# A minibinder at a tryptophan-centred site on a GCN5 family acetyltransferase

A tryptophan in a helix of the GCN5 family acetyltransferase from Exiguobacterium was the landmark of this site, where several parts of a 63-residue minibinder converged. The structures and effects on binding described here all came from computation, with no experiment behind them.

Target sequence: MIRQATSKDVRNIATLLEQKALSLKASGSSQWSAYLEQDIKQLVARDLEAGRLYVFEDQNELLGSVALLPSLEWDQSLWDDVEGLYIHRIVVSDRAKGRGVGRKLLEHAITVTEDEGEILRLDCLATNEFLNAYYASFGFVHQGTRDGFSIYEYERIEATA

Starting binder: MSEYDRLKERAEELVREFRKTLKPNSWPTFEEFAEFLEKRGIKISPEELSLLKGLLRQAYSSN

Modelled complex:
């Protein structure tokens, strides 16, 4: 079940993010390397204050999370405007791999954004072939590359209008 | 060692030095990084700046 997170979820979301940061480190990735040296609960609390977080919960266990935020300083370094909503910090528990949790969270963010009539954007490391292909499969359209990151905007895939 | 490799090594060193200036449990901004460079009189090429922002983003940002 996907629901909007509250302050009561901060610790559990931070645990998911920490576990992902550890996994990235173990694989030799530099992504999220600073997370292990920082208070991730503070980061999650800032996300919750800035916008919305959604969690995938099953049998009282958080299996994944996503942040849906307005334009922040980090987004403004990649985009020429401050429009829309931005997906950040998609994380899925290792215990839930293969269950489509990440897909369902991303589809939920798309649905919420479309219902509100907003533009939806995200970015990922340009050299991460999996993520670039993954986001493209949802209808995110590559808008360019800046500072080694691919930037994407969601475009509803419909027959010609 | 290529020029790109030398640029990357310098960029990594600058990012490490910047991270040392942060308060414990601080999440930096690019504005704070720009101030760090300015205060130290560090002049960098557009290519180096792009690499620095990418390295900082990888460490602190998302996705």

That tryptophan, target W74, met binder F30, L56, R57 and Y60. The loop after the binder's first helix rested W27 against target Y35, Q38 and L43, while the end of the third helix and the tail ran along target residues 30–35 toward H88 and R89. Each variant was made from, and compared with, the working design, meaning the best one so far.

## The tail and the surroundings of target W74

Following R57→M, S62→W and N63→K, the target was predicted to be bound far worse than by the starting design. Binder R57 had hydrogen-bonded to target W74 and S77, binder S62 to target H88, and binder N63 to the backbone of the target's strands. The variant could not be placed reliably. Lost polar bonds and crowding at the tail were both plausible causes.

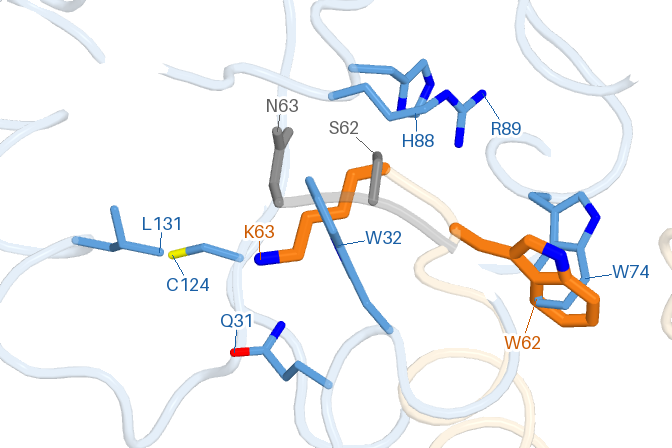
S62→W and N63→K, laid onto the earlier pose near target W32, H88 and R89, with old side chains gray, new ones orange and target residues blue. Only one of the repeated predictions is pictured each time, with dashes for its possible hydrogen bonds; a bond that most other predictions lack is treated as absent in the text.

With F30→P, the binder was predicted to bind more weakly. Binder F30 had lain against target W74 and S77 and bonded through its backbone to E73. Proline lacks both the aromatic ring and an amide hydrogen, but without a dependable pose the cause stayed uncertain.

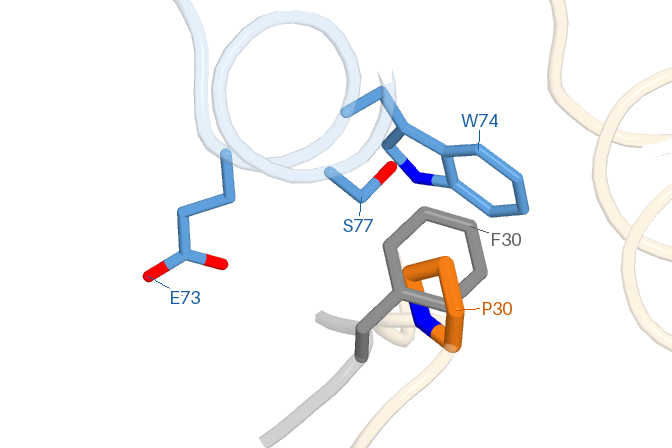
F30→P beside target E73, W74 and S77.

Binding was modelled for F30→V, which hurt it. Valine retains the amide hydrogen, yet this variant also had no clear placement. The two results suggested that, in the starting design, the ring's packing mattered.

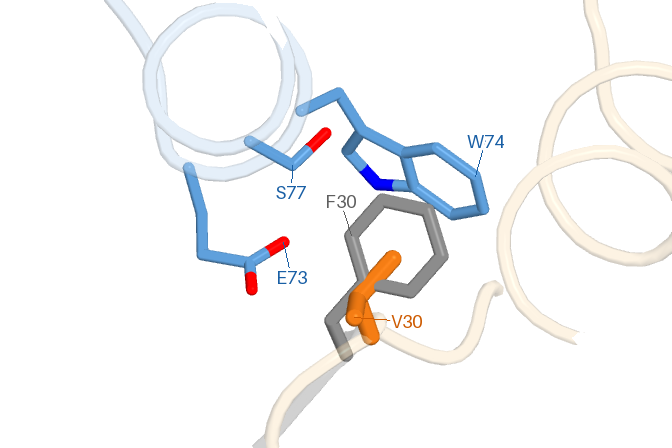
F30→V, laid onto the earlier pose beside target E73, W74 and S77.

The binder bearing Q58→V, Y60→I and S61→D was expected to stick far worse than the working design. Binder Q58 had bonded to target S30, binder Y60 had touched target A34 and W74, and binder S61 had made a backbone bond to target Y35. No trustworthy pose emerged, and the loss could not be assigned to one swap.

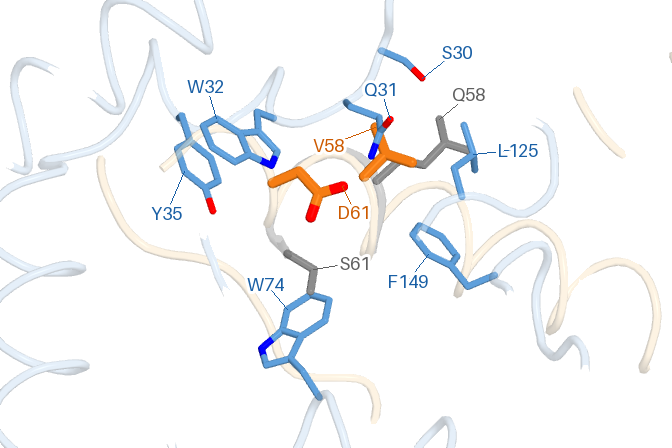
Q58→V and S61→D, laid onto the earlier pose near target S30, W32, Y35 and W74.

On a computed assessment, N25→T, F30→Q and Y60→W seemed to hurt binding greatly. Binder N25 had bonded to the backbone of target D39, and the other swaps replaced both aromatic neighbours of target W74. Disturbed packing there was a possible explanation, although the new contacts could not be established.

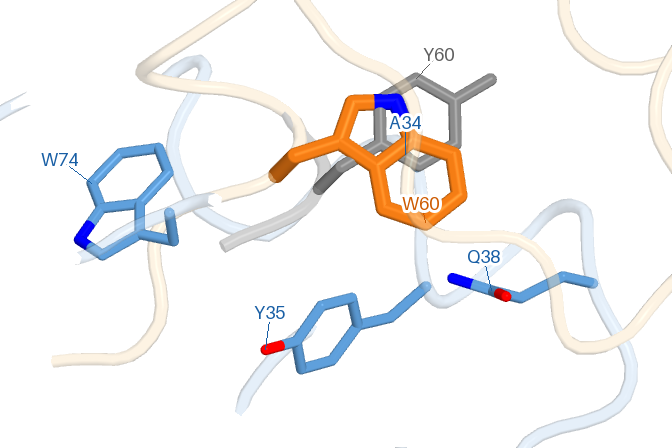
Y60→W among target A34, Y35, Q38 and W74.

## The end of the third helix

Predicted affinity following A59→I turned out higher. Binder residue 59 kept its backbone bond to target A34 and now also packed against that alanine, while binder R19 ceased to. The larger nonpolar side chain probably covered the alanine's methyl group better. This variant became the working design.

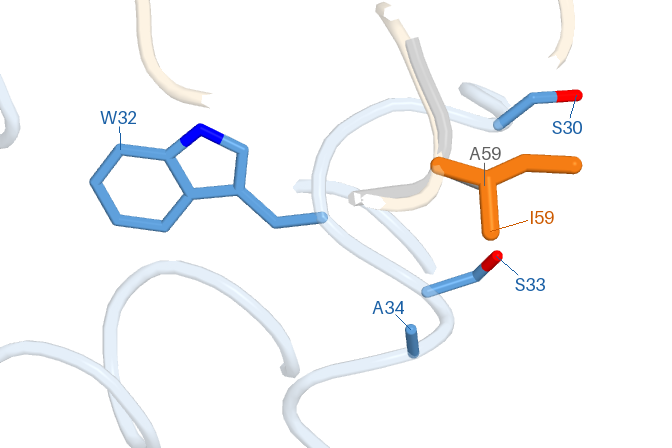
A59→I near target W32, S33 and A34.

After Y60→Q, the target was predicted to be held far less well than by the working design. The tyrosine had spanned target A34 and W74 at the start, whereas the glutamine variant had no reliable pose. A flexible polar amide was presumably a poor substitute for a broad ring on that nonpolar surface.

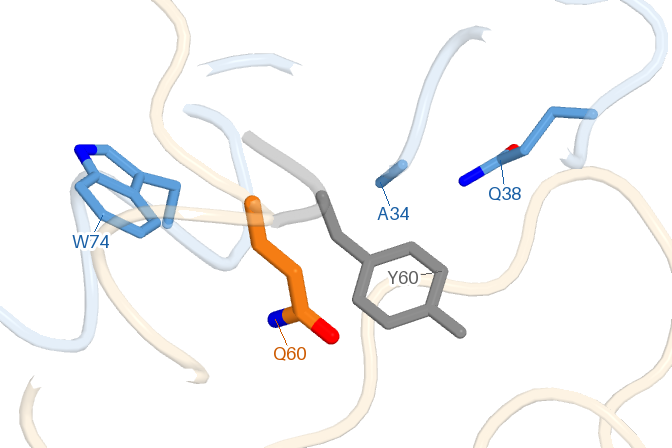
Y60→Q near target A34, Q38 and W74.

Following S61→G, the binder bound more strongly in the model, and the swap was carried forward. Glycine preserved the backbone bond to target Y35. Binder residues 61 and 56 lost their packing against target W74, but binder N63 gained a hydrogen bond and packing with target D123. Glycine's small size and backbone freedom may have let the tail settle more favorably.

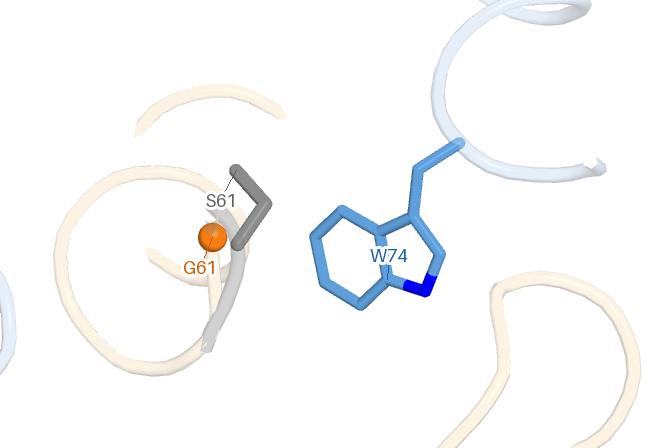
S61→G beside target W74.

## The first loop and the face of the third helix

Binding was computed for W27→Y, S50→K and G54→R, which together hurt it greatly. The smaller ring at binder position 27 kept target Y35, Q38 and L43 but lost A34 and I40. Binder K50 only grazed target D147, where serine had made a hydrogen bond. Binder R54 reached target L125 and F149, while binder Q58 lost its hold on target S30 and Q31. The added packing apparently did not repay these losses.

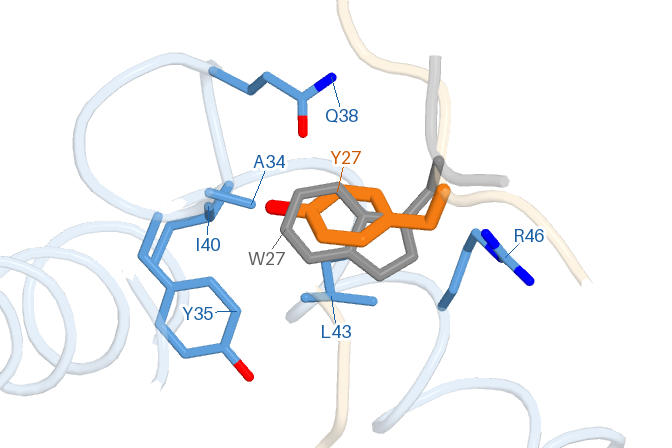
W27→Y among target A34, Y35, Q38, I40 and L43.

The binder carrying S50→I, Q58→E and I59→A was predicted to adhere far worse than the working design. Isoleucine could not supply the hydrogen bond to target D147. Glutamate lost the bond to target S30 and the packing with L125 and F149, and alanine gave up packing with target A34 despite adding a backbone bond to S33. Any of these changes could have contributed.

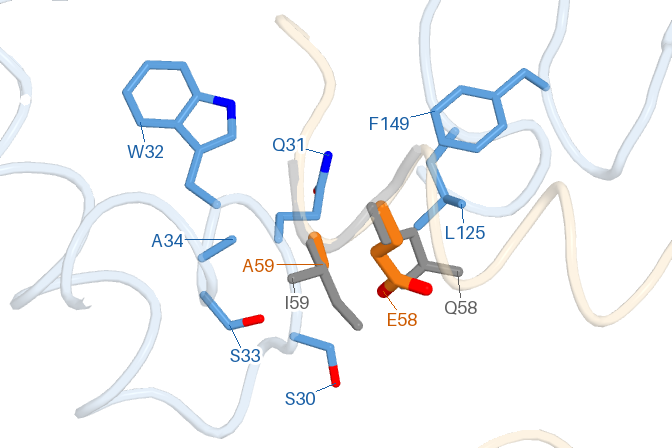
Q58→E and I59→A near target S30, Q31, A34 and F149.

## Around target E73 and D147

Assessed again, now alongside I59 and G61, F30→P seemed neutral for predicted binding. Proline lost the backbone bond to target E73 but still lay against E73, W74 and S77. Among other shifts, binder L56 replaced Y60 against target W74, and binder R57 traded its bond to target S77 for a salt bridge with D123. The cost of proline thus appeared to depend on the rest of the binder. The working design was left as it was.

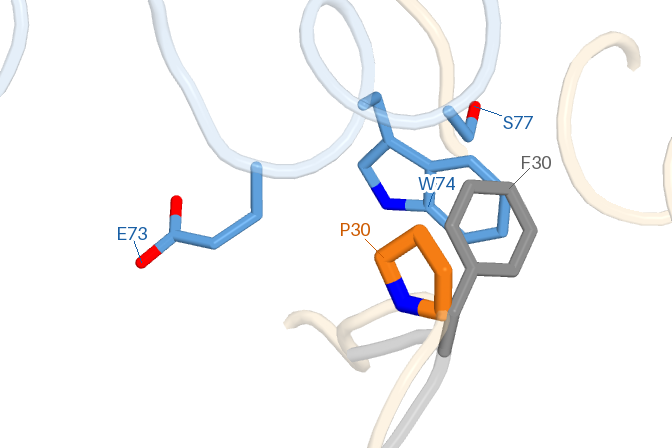
F30→P against target E73, W74 and S77.

Computed affinity following K53→R turned out essentially unchanged. Arginine added a salt bridge with target D147, which lysine had merely rested against in the working design. Ion pairs often return little more than the cost of shedding water, which might explain the result. The variant was not adopted.

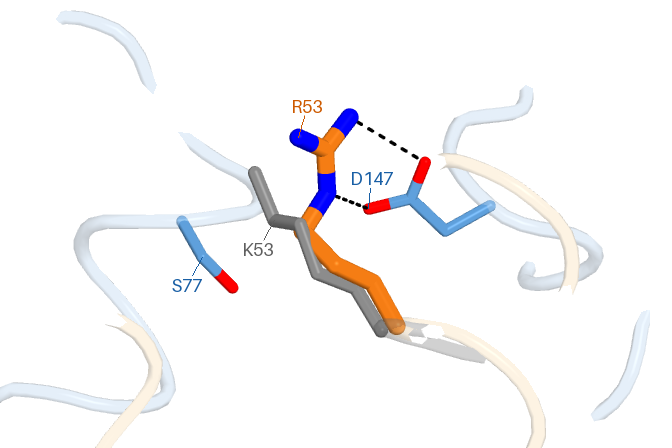
K53→R near target S77 and D147.

Following F30→P, E31→S and K53→R together, the target was predicted to be bound better, and all three swaps entered the working design. Binder E31 had scarcely reached target E73, whereas S31 bonded to it through both backbone and side chain. Binder P30 sat against target E73 and W74, and binder R53 paired with target D147. Because the other two swaps had been neutral singly, replacing a like charge with a hydrogen-bond donor was a likely contributor, but E31→S was never tested alone.

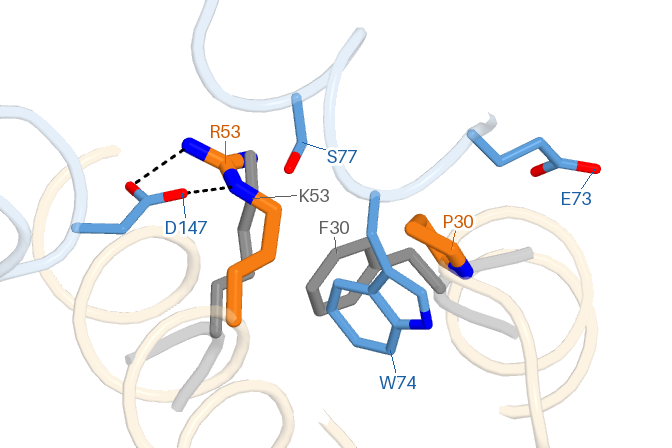
F30→P and K53→R with target E73, W74, S77 and D147.

## The periphery and the contact with target S30

With K23→P, the binder was predicted to bind about as strongly as before. Neither residue at this binder loop position made lasting contact with the target, and the swap was not kept.

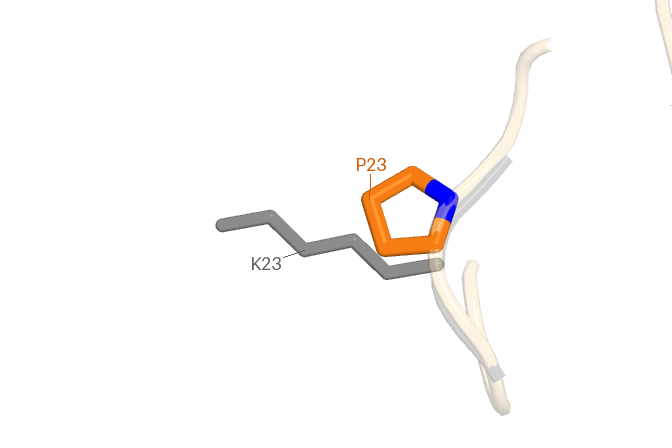
K23→P, with no target residue close enough to be drawn.

Binding was modelled for Q58→V, which neither clearly helped nor hurt. Valine lost the hydrogen bond to target S30 and contact with L125, but packed against S30, Q31 and F149 and kept the backbone bond to W32. The side-chain bond therefore seemed dispensable in this setting. Binder Q58 stayed.

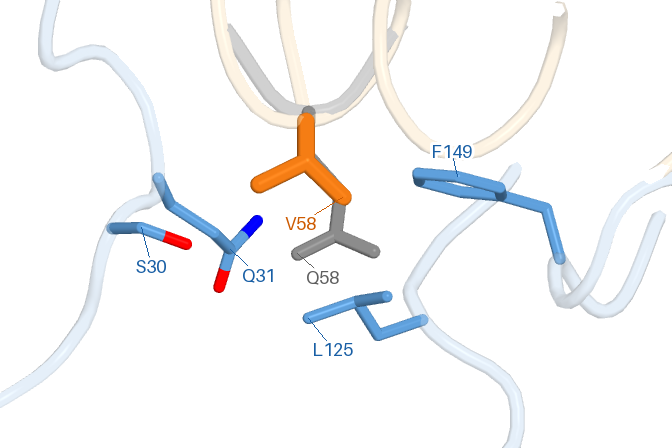
Q58→V among target S30, Q31, L125 and F149.

The binder bearing R53→K, Q58→R and I59→Y was expected to stick less well than the working design. Lysine maintained the salt bridge with target D147, and arginine kept the bond to target S30 while losing contact with Q31. Tyrosine packed against target S33 in place of A34. That shift fitted the earlier benefit of binder I59, though it was not isolated here.

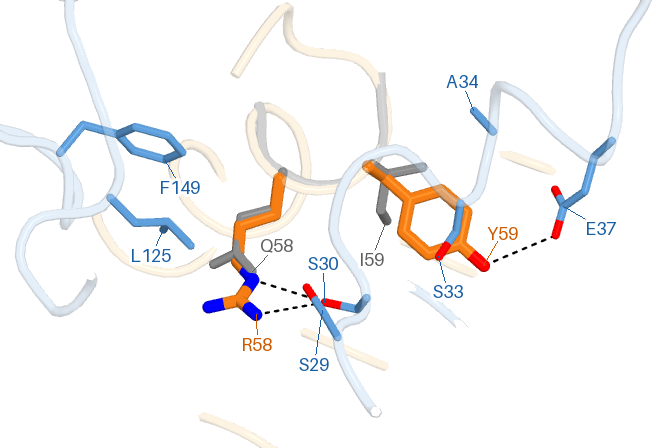
Q58→R and I59→Y near target S30, S33, A34 and F149.

On computed evidence, L52→A seemed to help binding, and it was retained. Neither leucine nor alanine at this position in the binder's third helix touched the target consistently, so the contacts did not explain the gain.

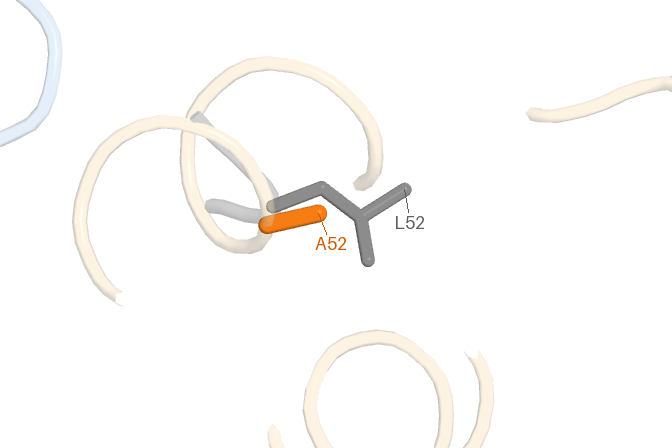
L52→A, with no target residue near enough to be shown.

## The interface as a whole

The best design overall combined F30→P, E31→S, L52→A, K53→R, A59→I and S61→G. It was predicted to bind far better than the start, with a confidently modelled interface.

Final binder: MSEYDRLKERAEELVREFRKTLKPNSWPTPSEFAEFLEKRGIKISPEELSLARGLLRQIYGSN

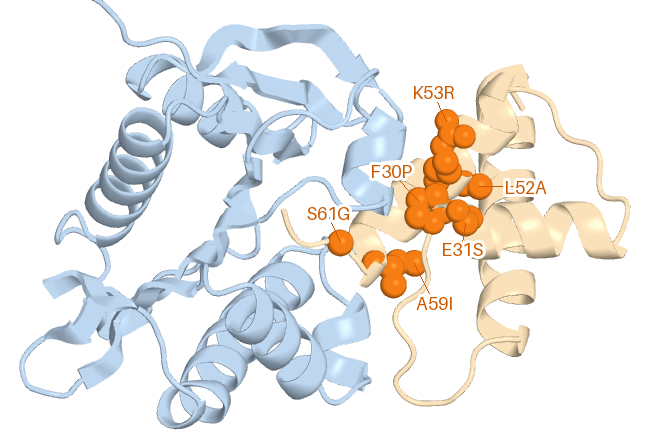
The final complex, with the target pale blue, the binder pale orange and side chains that differ from the start as orange spheres.

The predictions favored a binder with large aromatic side chains on the target helix around A34: W27 reaching from target A34 to L43, and Y60 against target A34, supported by an aliphatic I59. Binder P30, L56 and R57 surrounded target W74, with the arginine also bonding to target S77. Binder residues 58, 59 and 61 made backbone bonds along target W32–Y35; glutamine or valine served at 58, and glycine was preferred to serine at 61. The polar tail residues S62 and N63 engaged target H88, R89 and D123, while binder S31 suited target E73, and binder S50 and R53 suited target D147.

The predictions argued against glutamine at binder position 60, and against shrinking F30 in the otherwise unchanged start. They also disfavored variants that replaced binder W27, S50, R57, S62 or N63, or put a charge at binder position 54, 58 or 61, although those cautions rested only on combined swaps.